# Substitutions in a minibinder for dephospho-CoA kinase

The target is dephospho-CoA kinase from Bacteroidota.

Target sequence: MIVLGITGTLGAGKGTIVAYLKEQYHFKHYSVRAYLTAVIEARGLPVNRDSMVLVANELRAKYAPSFIVDELYEKAAKEGHPCIIESIRTPGEVESLRAKKSFRLLAVDAQAEIRYHRIVGRNSATDHVSYEEFIANEQREMNAVDPHKQNLSKCMEMADYHLDNSENLEHLYAQVETLIKKILP

Starting binder: MSERARELFEAFVRAAEDDDPFDAYDFFRDVLERSLSEEEAEELARLMDERFEESEREFAARYRR

The two are predicted to dock like this:
């Protein structure tokens, strides 16, 4: 059984890779978001961002920083299919999953200008959200003391495989096919 | 709501659908607080909260199928 973790920059196309692996290779998908939503609903809390942050922080503090992904791994191991665990957000989660064997981490990235156009949805210059404004926000987060951004950068450095989604889907899928040949017998 | 605010909201929705809604939410919360008046930022933040909640309920329902 192979377990893939996925991390990457905003607008890089993590969802595209997940969809491809599910459709073409029947990978199972285990989601941190879905896990948290189930806990939130069981507690009778409103399903919103604040509840998800609260529950995630509580579980990680009570048990371990990697608790949620460890729970997803246990479910995946019980079912025994090739799978994806999403979203990997911290180095501690990567380290914990690596100790469980058969884990590989994928980092997905793309040129900032390409990610900008995907997010904004217009290729022409618009004065409402400029490319310069987008880059300033990303650079500020990288230079500020922002644990979430520092964690993302570190996780991407720890990745076993790096995928570049700066071109077309055929180019991305070719990289995925090369990866699959390495990890599936 | 101004044209700028509407375009920011639409960009948030696209990013949340194509990627991780948490990452999209955090990115656009920062952008709107720097780019809009206090009144517009509060209104847009409310719309983003509502859209995020709707998206997560839909995702969880599909995930459990």
């Amino acid at each position: 059984m192979i377990v893939l973790g996925i991390t990457g920059t905003l607008g890089a196309g993590k969802g595209t890779i997940v969809a491809y692996l599910k459709e073409q290779y029947h990978f199972k998908h285990y989601s941190v978001r879905a896990y948290l939503t189930a806990v939130i609903e069981a507690r009778g809390l409103p399903v919103n961002r604040d509840s998800m942050v609260l529950v995630a922080n509580e579980l990680r503090a009570k048990y371990a920083p990697s608790f949620i992904v460890d729970e997803l791994y246990e479910k995946a191991a019980k079912e025994g299919h090739p799978c994806i665990i999403e979203s990997i957000r911290t180095p501690g989660e990567v380290e914990s999953l690596r100790a469980k064997k058969s884990f590989r981490l994928l980092a997905v990235d793309a040129q900032a200008e390409i990610r900008y156009h995907r997010i904004v949805g217009r290729n022409s210059a618009t004065d409402h959200v400029s490319y310069e404004e987008f880059i300033a926000n990303e650079q500020r987060e990288m230079n500020a003391v922002d644990p979430h951004k520092q964690n993302l950068s570190k996780c991407m450095e720890m990745a076993d495989y790096h995928l570049d989604n700066s071109e077309n889907l055929e180019h991305l899928y070719a990289q995925v096919e090369t990866l699959i040949k390495k990890i599936l017998p | 709501m101004s044209e700028r605010a509407r375009e920011l909201f639409e960009a948030f929705v696209r990013a949340a659908e194509d990627d991780d809604p948490f990452d999209a939410y955090d990115f656009f919360r920062d952008v709107l607080e720097r780019s809009l008046s206090e009144e517009e930022a509060e209104e847009l933040a409310r719309l983003m909260d509502e859209r995020f909640e709707e998206s997560e309920r839909e995702f969880a329902a599909r995930y459990r199928r």

Every structure and binding effect here, however plausible, is computed rather than measured.

## Round 1: Arg4Ile and Phe59Leu

The starting binder is our first reference. Its Arg4 pairs with the target's Glu133 and hydrogen-bonds to His128, while Phe59 rests against His29, Ser31, Arg33 and Ala34. Do Arg4Ile and Phe59Leu hold the target more firmly?

No, just as firmly, by prediction, so the reference stays. Ile4 only touches the target's His128, and Leu59 keeps Arg33 and Ala34. New backbone hydrogen bonds elsewhere may offset the losses.

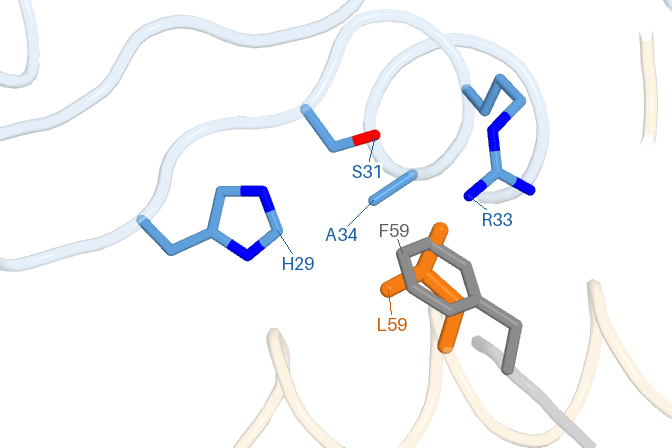
Phe59Leu beside the target's His29, Ser31, Arg33 and Ala34, with the old side chain gray, the new one orange and target residues blue. These views use one predicted model apiece and draw its polar contacts as dashes; the description keeps to bonds found in a majority of the models.

## Round 2: Asp26Asn and Asp30Ser

In the binder's second helix, Asp26 and Asp30 form salt bridges with the target's Arg49 and Arg140, respectively. Is this uncharged pair an improvement?

It is predicted to be on par, and is not kept. Asn26 hydrogen-bonds to the target's Arg49 and Ser30 to Asn137. Neutral polar groups seem sufficient, perhaps partly because Asp30 also sits near the target's negative Glu141.

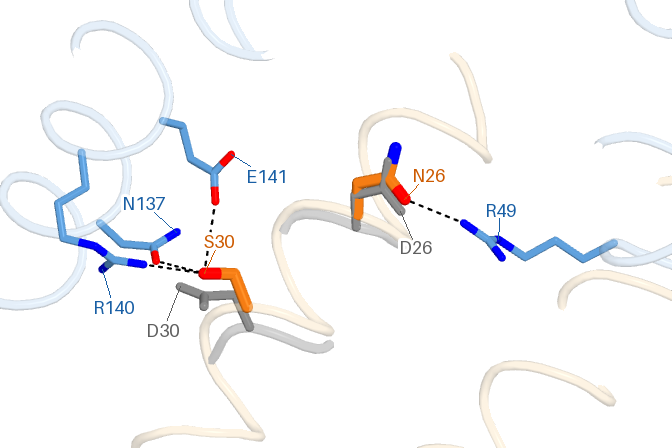
Asp26Asn and Asp30Ser with the target's Arg49, Asn137, Arg140 and Glu141.

## Round 3: Ala11Ile and Phe22Tyr

The binder's Ala11 meets the target's Ile119, and Phe22 lies against Arg49 and Met52. Would these substitutions impair recognition?

Yes, predicted recognition suffers, and the variant has no reliable placement. Isoleucine's branching or tyrosine's hydroxyl might fit poorly, but there are no contacts to settle it.

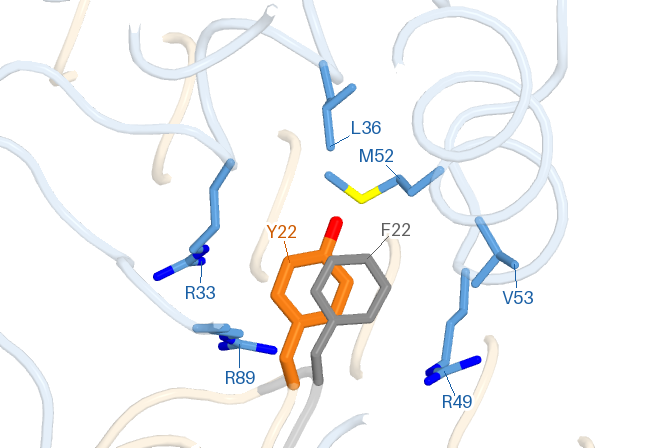
Phe22Tyr near the target's Arg33, Arg49, Met52 and Arg89.

## Round 4: Phe22Ile and Ser35Tyr

Phe22 again starts against the target's Arg49 and Met52, while the binder's Ser35 grazes Glu133. Does this pair strengthen or weaken the complex?

Neither, in the model, so the reference stands. Ile22 touches the target's Arg33 and Met52, suggesting that a ring is optional. Tyr35 leans on Glu133 and hydrogen-bonds to Arg140, without net benefit.

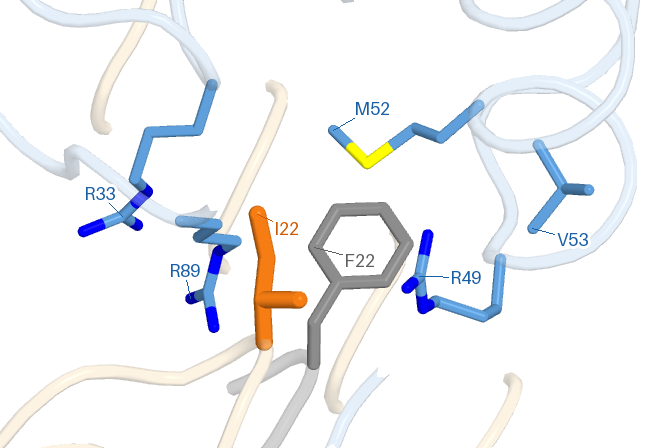
Phe22Ile among the target's Arg33, Arg49 and Met52.

## Round 5: Asp19His and Glu56Pro

The binder's loop residue Asp19 pairs with the target's Lys14 and hydrogen-bonds to the Gly11 backbone. Glu56, in the third helix, pairs with Arg33. Which way, if any, does binding move?

Sharply downward, by prediction, with no dependable pose. Both negative charges disappear, and proline probably disrupts the helix too.

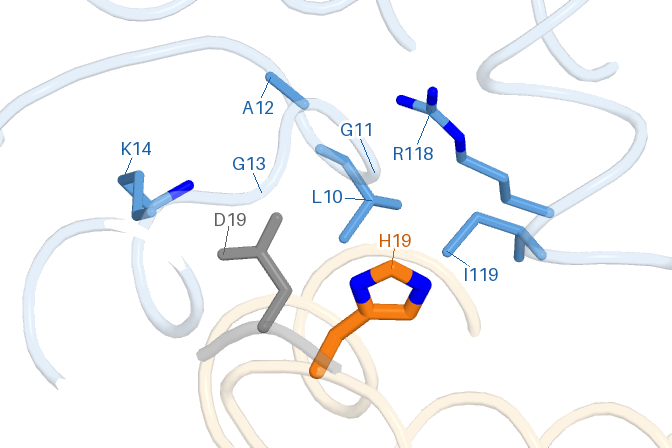
Asp19His beside the target's Leu10, Gly11 and Lys14.

## Round 6: Tyr25Phe and Glu56Val

The binder's Tyr25 rests on the target's Arg49, and Glu56 touches Met52 alongside its Arg33 salt bridge. Is binding better or worse with these substitutions?

Predicted binding is worse. Phe25 keeps its contact, and Val56 nestles among the target's Arg33, Thr37, Val47 and Met52. That extra packing apparently cannot replace the charge pair, though the lost tyrosine hydroxyl could also matter.

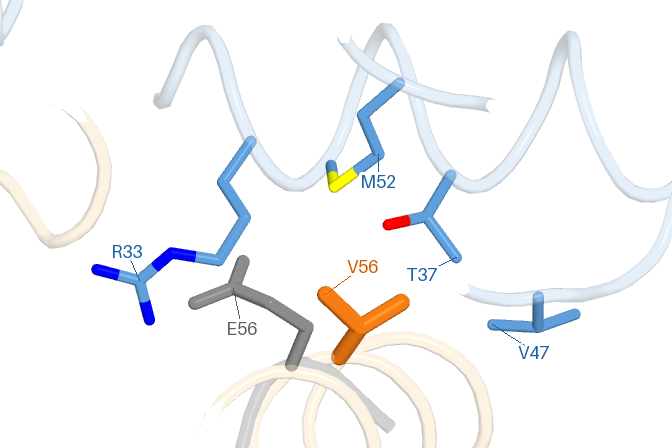
Glu56Val with the target's Arg33, Thr37, Val47 and Met52.

## Round 7: Phe27Glu and Arg34Trp

The binder's Phe27 sits among the target's Leu10, Phe134, Asn137 and Glu138, and Arg34 lies against the similarly charged Arg140. Does this variant grip more firmly?

No, it is expected to grip less firmly. Trp34 still touches the target's Arg140. Glu27 hydrogen-bonds to Asn137 but loses Phe134 and brings negative charge near Glu138 and Glu141, a likely source of repulsion.

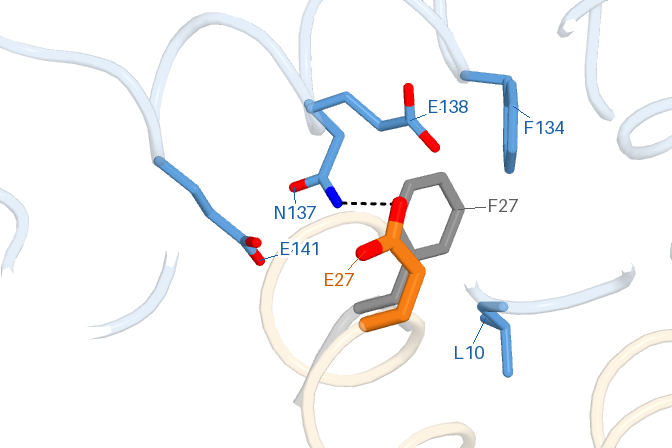
Phe27Glu amid the target's Leu10, Phe134, Asn137, Glu138 and Glu141.

## Round 8: Asp20Leu and Arg34Pro

The binder's Asp20 hydrogen-bonds to the target's Ser87 and pairs with Arg89, while Arg34 borders Arg140. Do these substitutions improve on the reference?

No, the prediction is a large step backward, with no trustworthy pose. Leucine cannot make aspartate's polar bonds, and proline may distort the second helix.

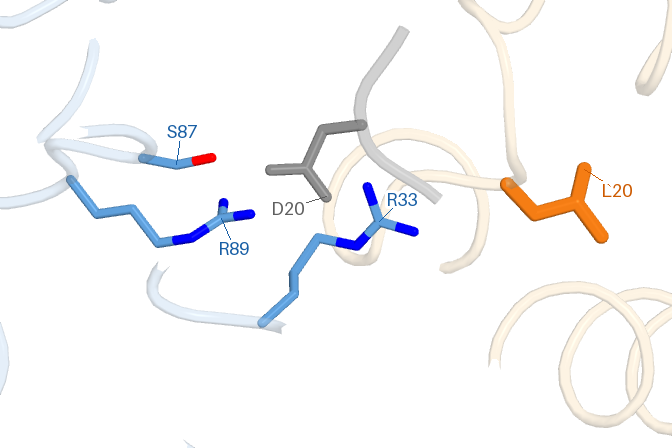
Asp20Leu overlaid on the reference's pose, near the target's Arg33, Ser87 and Arg89.

## Round 9: Ala11Met, Asp23Glu and Val31Leu

The binder's Ala11 touches the target's Ile119, Asp23 pairs with Arg89, and Val31 meets Asn137. Would lengthening all three impair recognition?

No, predicted recognition improves, and this becomes the reference. Met11 reaches the target's Ile119, Val120 and Val129. Glu23 gives up the salt bridge, only brushing Leu10 and Arg89, and Leu31 stays on Asn137. Flexible methionine may fill a hydrophobic patch that branched isoleucine could not, although no substitution is tested alone.

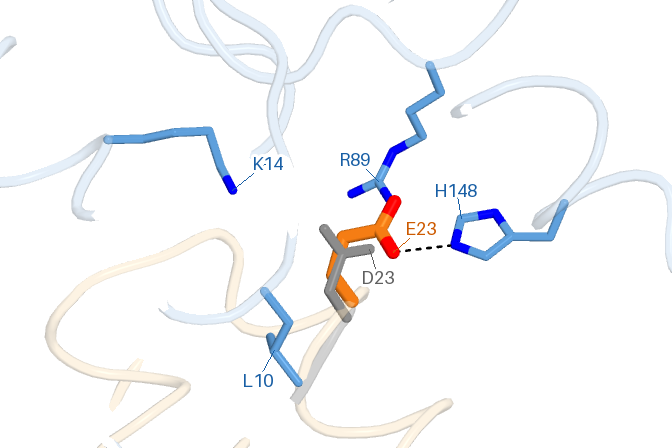
Asp23Glu near the target's Leu10, Lys14 and Arg89.

## Round 10: Phe27Leu and Leu31Val

The binder's Phe27 spans the target's Leu10, Phe134, Asn137 and Glu138, and Leu31 also touches Asn137. Do smaller side chains strengthen or weaken the complex?

They greatly weaken the modelled complex. Val31 still meets the target's Asn137, but Leu27 loses Leu10 and Glu138. Together with round 7, this suggests the site prefers a broad aromatic ring, though valine may share the blame.

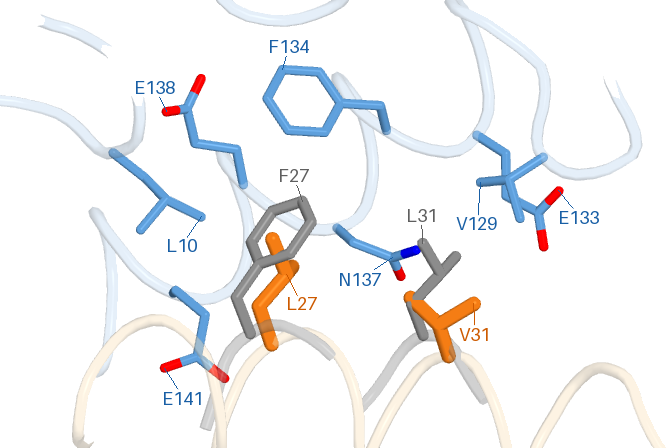
Phe27Leu and Leu31Val with the target's Leu10, Phe134, Asn137 and Glu138.

## Round 11: Asp18Phe, Leu31Val and Phe52Tyr

The binder's Asp18 makes a backbone hydrogen bond with the target's Gly15, Leu31 touches Asn137, and Phe52 lies on Arg49 and Met52. Where do these substitutions take binding?

Steeply downward, by prediction, and the binder shifts. Phe18 meets the target's Arg118, Val31 moves to Glu133, and Tyr52 adds Asn48. The binder's Arg4 loses its polar bonds, so the displacement may cost more than the new contacts supply.

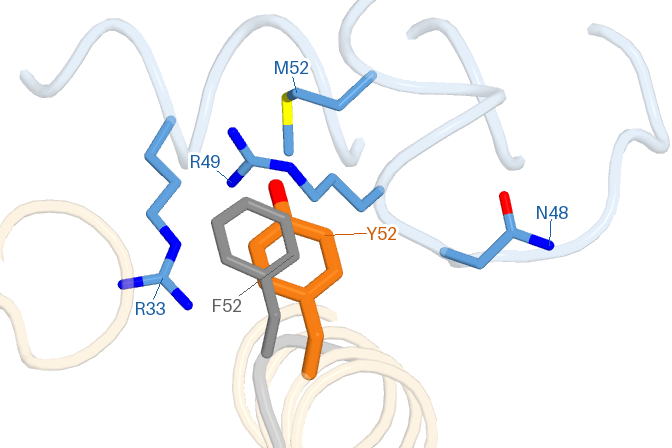
Phe52Tyr beside the target's Asn48, Arg49 and Met52.

## Round 12: Ala15Ser and Phe28Asp

The binder's Ala15 and Phe28 both touch the target's Ile119, and Ala15 also meets Leu10. Do polar replacements bind better or worse?

Far worse, the prediction says, and the placement is uncertain. Burying polar groups, especially charged aspartate, against these hydrophobic residues is probably costly.

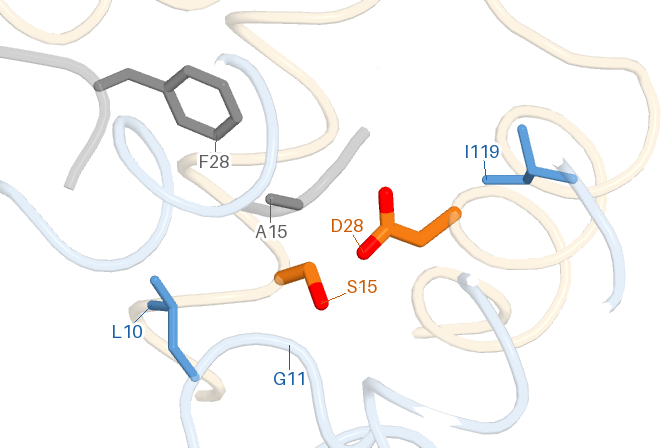
Ala15Ser and Phe28Asp near the target's Leu10, Gly11 and Ile119.

## Round 13: Asp20Glu and Glu56Asp

The binder's Asp20 bonds with the target's Ser87 and Arg89, and Glu56 with Arg33. Does exchanging these acids give a firmer hold?

No, the computed hold is weaker. Asp56 keeps its salt bridge, but Glu20 loses both partners and presses against the target's negative Glu86. Length seems to matter as well as charge.

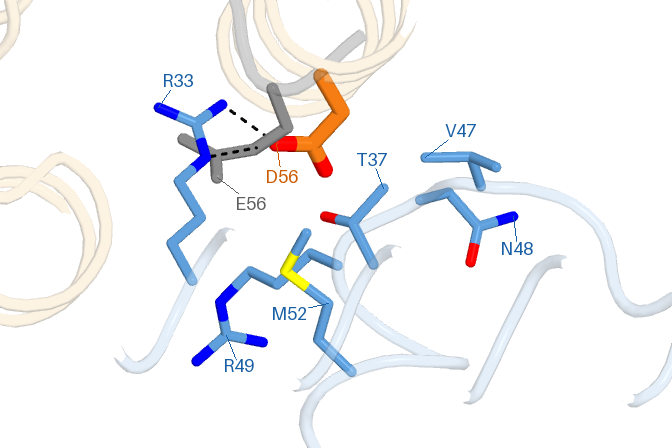
Glu56Asp with the target's Arg33 and Met52.

## Round 14: Asp19Tyr and Phe59Ile

The binder's Asp19 engages the target's Leu10, Gly11 and Lys14, while Phe59 covers His29, Ser31, Arg33 and Ala34. Is this variant an improvement?

No, it is a predicted step backward. Tyr19 merely rests on the target's Lys14, and Ile59 keeps Arg33 and Ala34. Leu59 has those same contacts in round 1 without an overall penalty, making the lost aspartate the likelier cause.

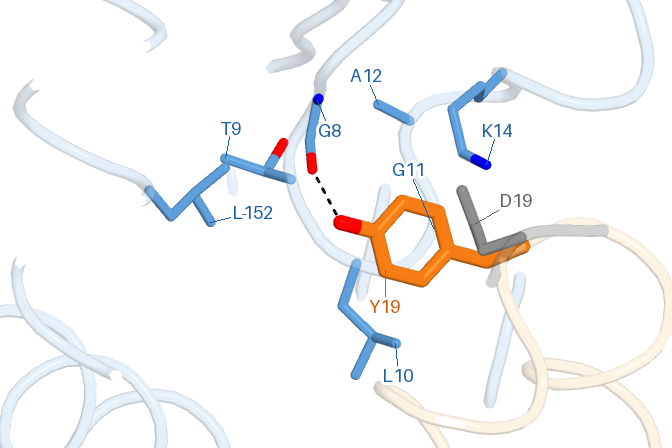
Asp19Tyr beside the target's Leu10, Gly11 and Lys14.

## Round 15: Glu7Ala and Ala60Met

The binder's Glu7 hydrogen-bonds to the target's backbone at His128 and Val129, close to the negative Asp127. Ala60 touches Thr37. Would these substitutions impair recognition?

No, modelled recognition improves, and both are carried forward. Ala7 sits against the target's Ala125, and Met60 covers Ala34 and Thr37. Less repulsion, fuller packing or both may outweigh the lost hydrogen bonds.

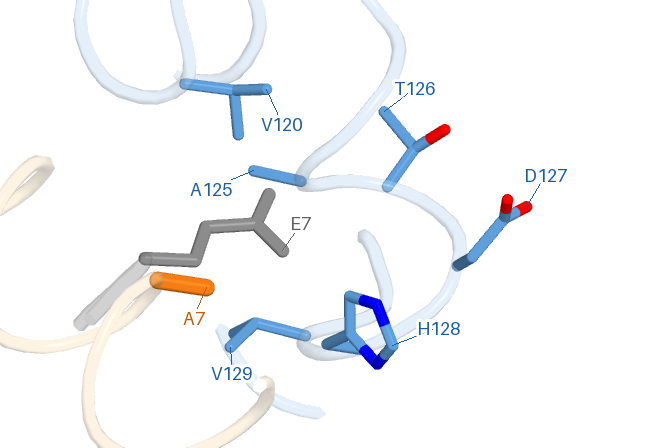
Glu7Ala near the target's Ala125, Asp127, His128 and Val129.

## Round 16: Phe22Leu and Ser35Ile

The binder's Phe22 now touches the target's Met52 and Arg89, and Ser35 skims Glu133. Does this pair strengthen or weaken the complex?

Neither, by prediction, so the reference stays. Leu22 settles on the target's Arg49, and Ile35 hardly reaches Glu133. Again, a hydrophobic side chain without a ring seems adequate at position 22.

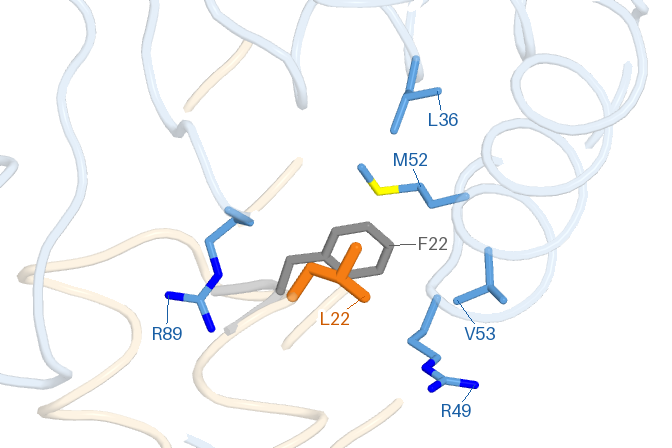
Phe22Leu near the target's Arg49, Met52 and Arg89.

## The resulting binder

The best design comes from round 15 and carries Glu7Ala, Ala11Met, Asp23Glu, Val31Leu and Ala60Met. It is predicted to bind far better than the start, with a confidently modelled interface in which Glu23 pairs with the target's Lys14.

Final binder: MSERARALFEMFVRAAEDDDPFEAYDFFRDLLERSLSEEEAEELARLMDERFEESEREFMARYRR

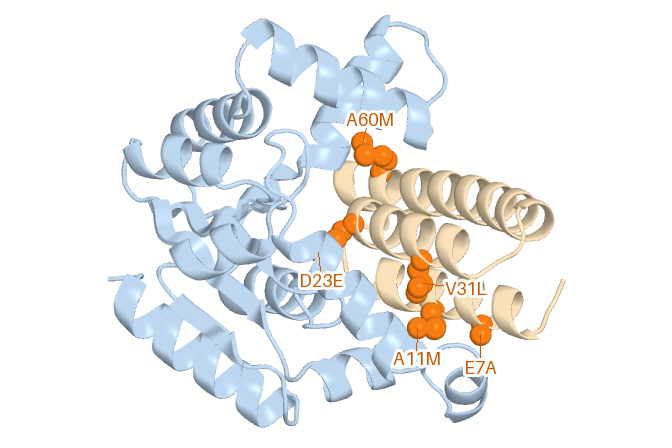
The final complex, with the target pale blue, the binder pale orange and side chains that differ from the start as orange spheres.

## What this target wants

With the caveat that substitutions always come in groups, the predictions favor a hydrophobic center: binder Met11, Ala15 and Phe28 around the target's Ile119, and Phe27 between its Leu10 and Phe134, with Leu31 nearby. They also favor binder Asp19, Asp20 and Glu56 facing the target's Lys14, Arg89 and Arg33, respectively. Toward the edges, the binder's small Ala7 and longer Met60 do well together.

Binder position 22 appears to accept phenylalanine, leucine or isoleucine, positions 26 and 30 tolerate neutral polar residues, and position 35 is permissive. The predictions discourage proline in the helices, acids at positions 27 and 28, a smaller side chain at 27, and replacing the loop aspartates, even with glutamate at 20.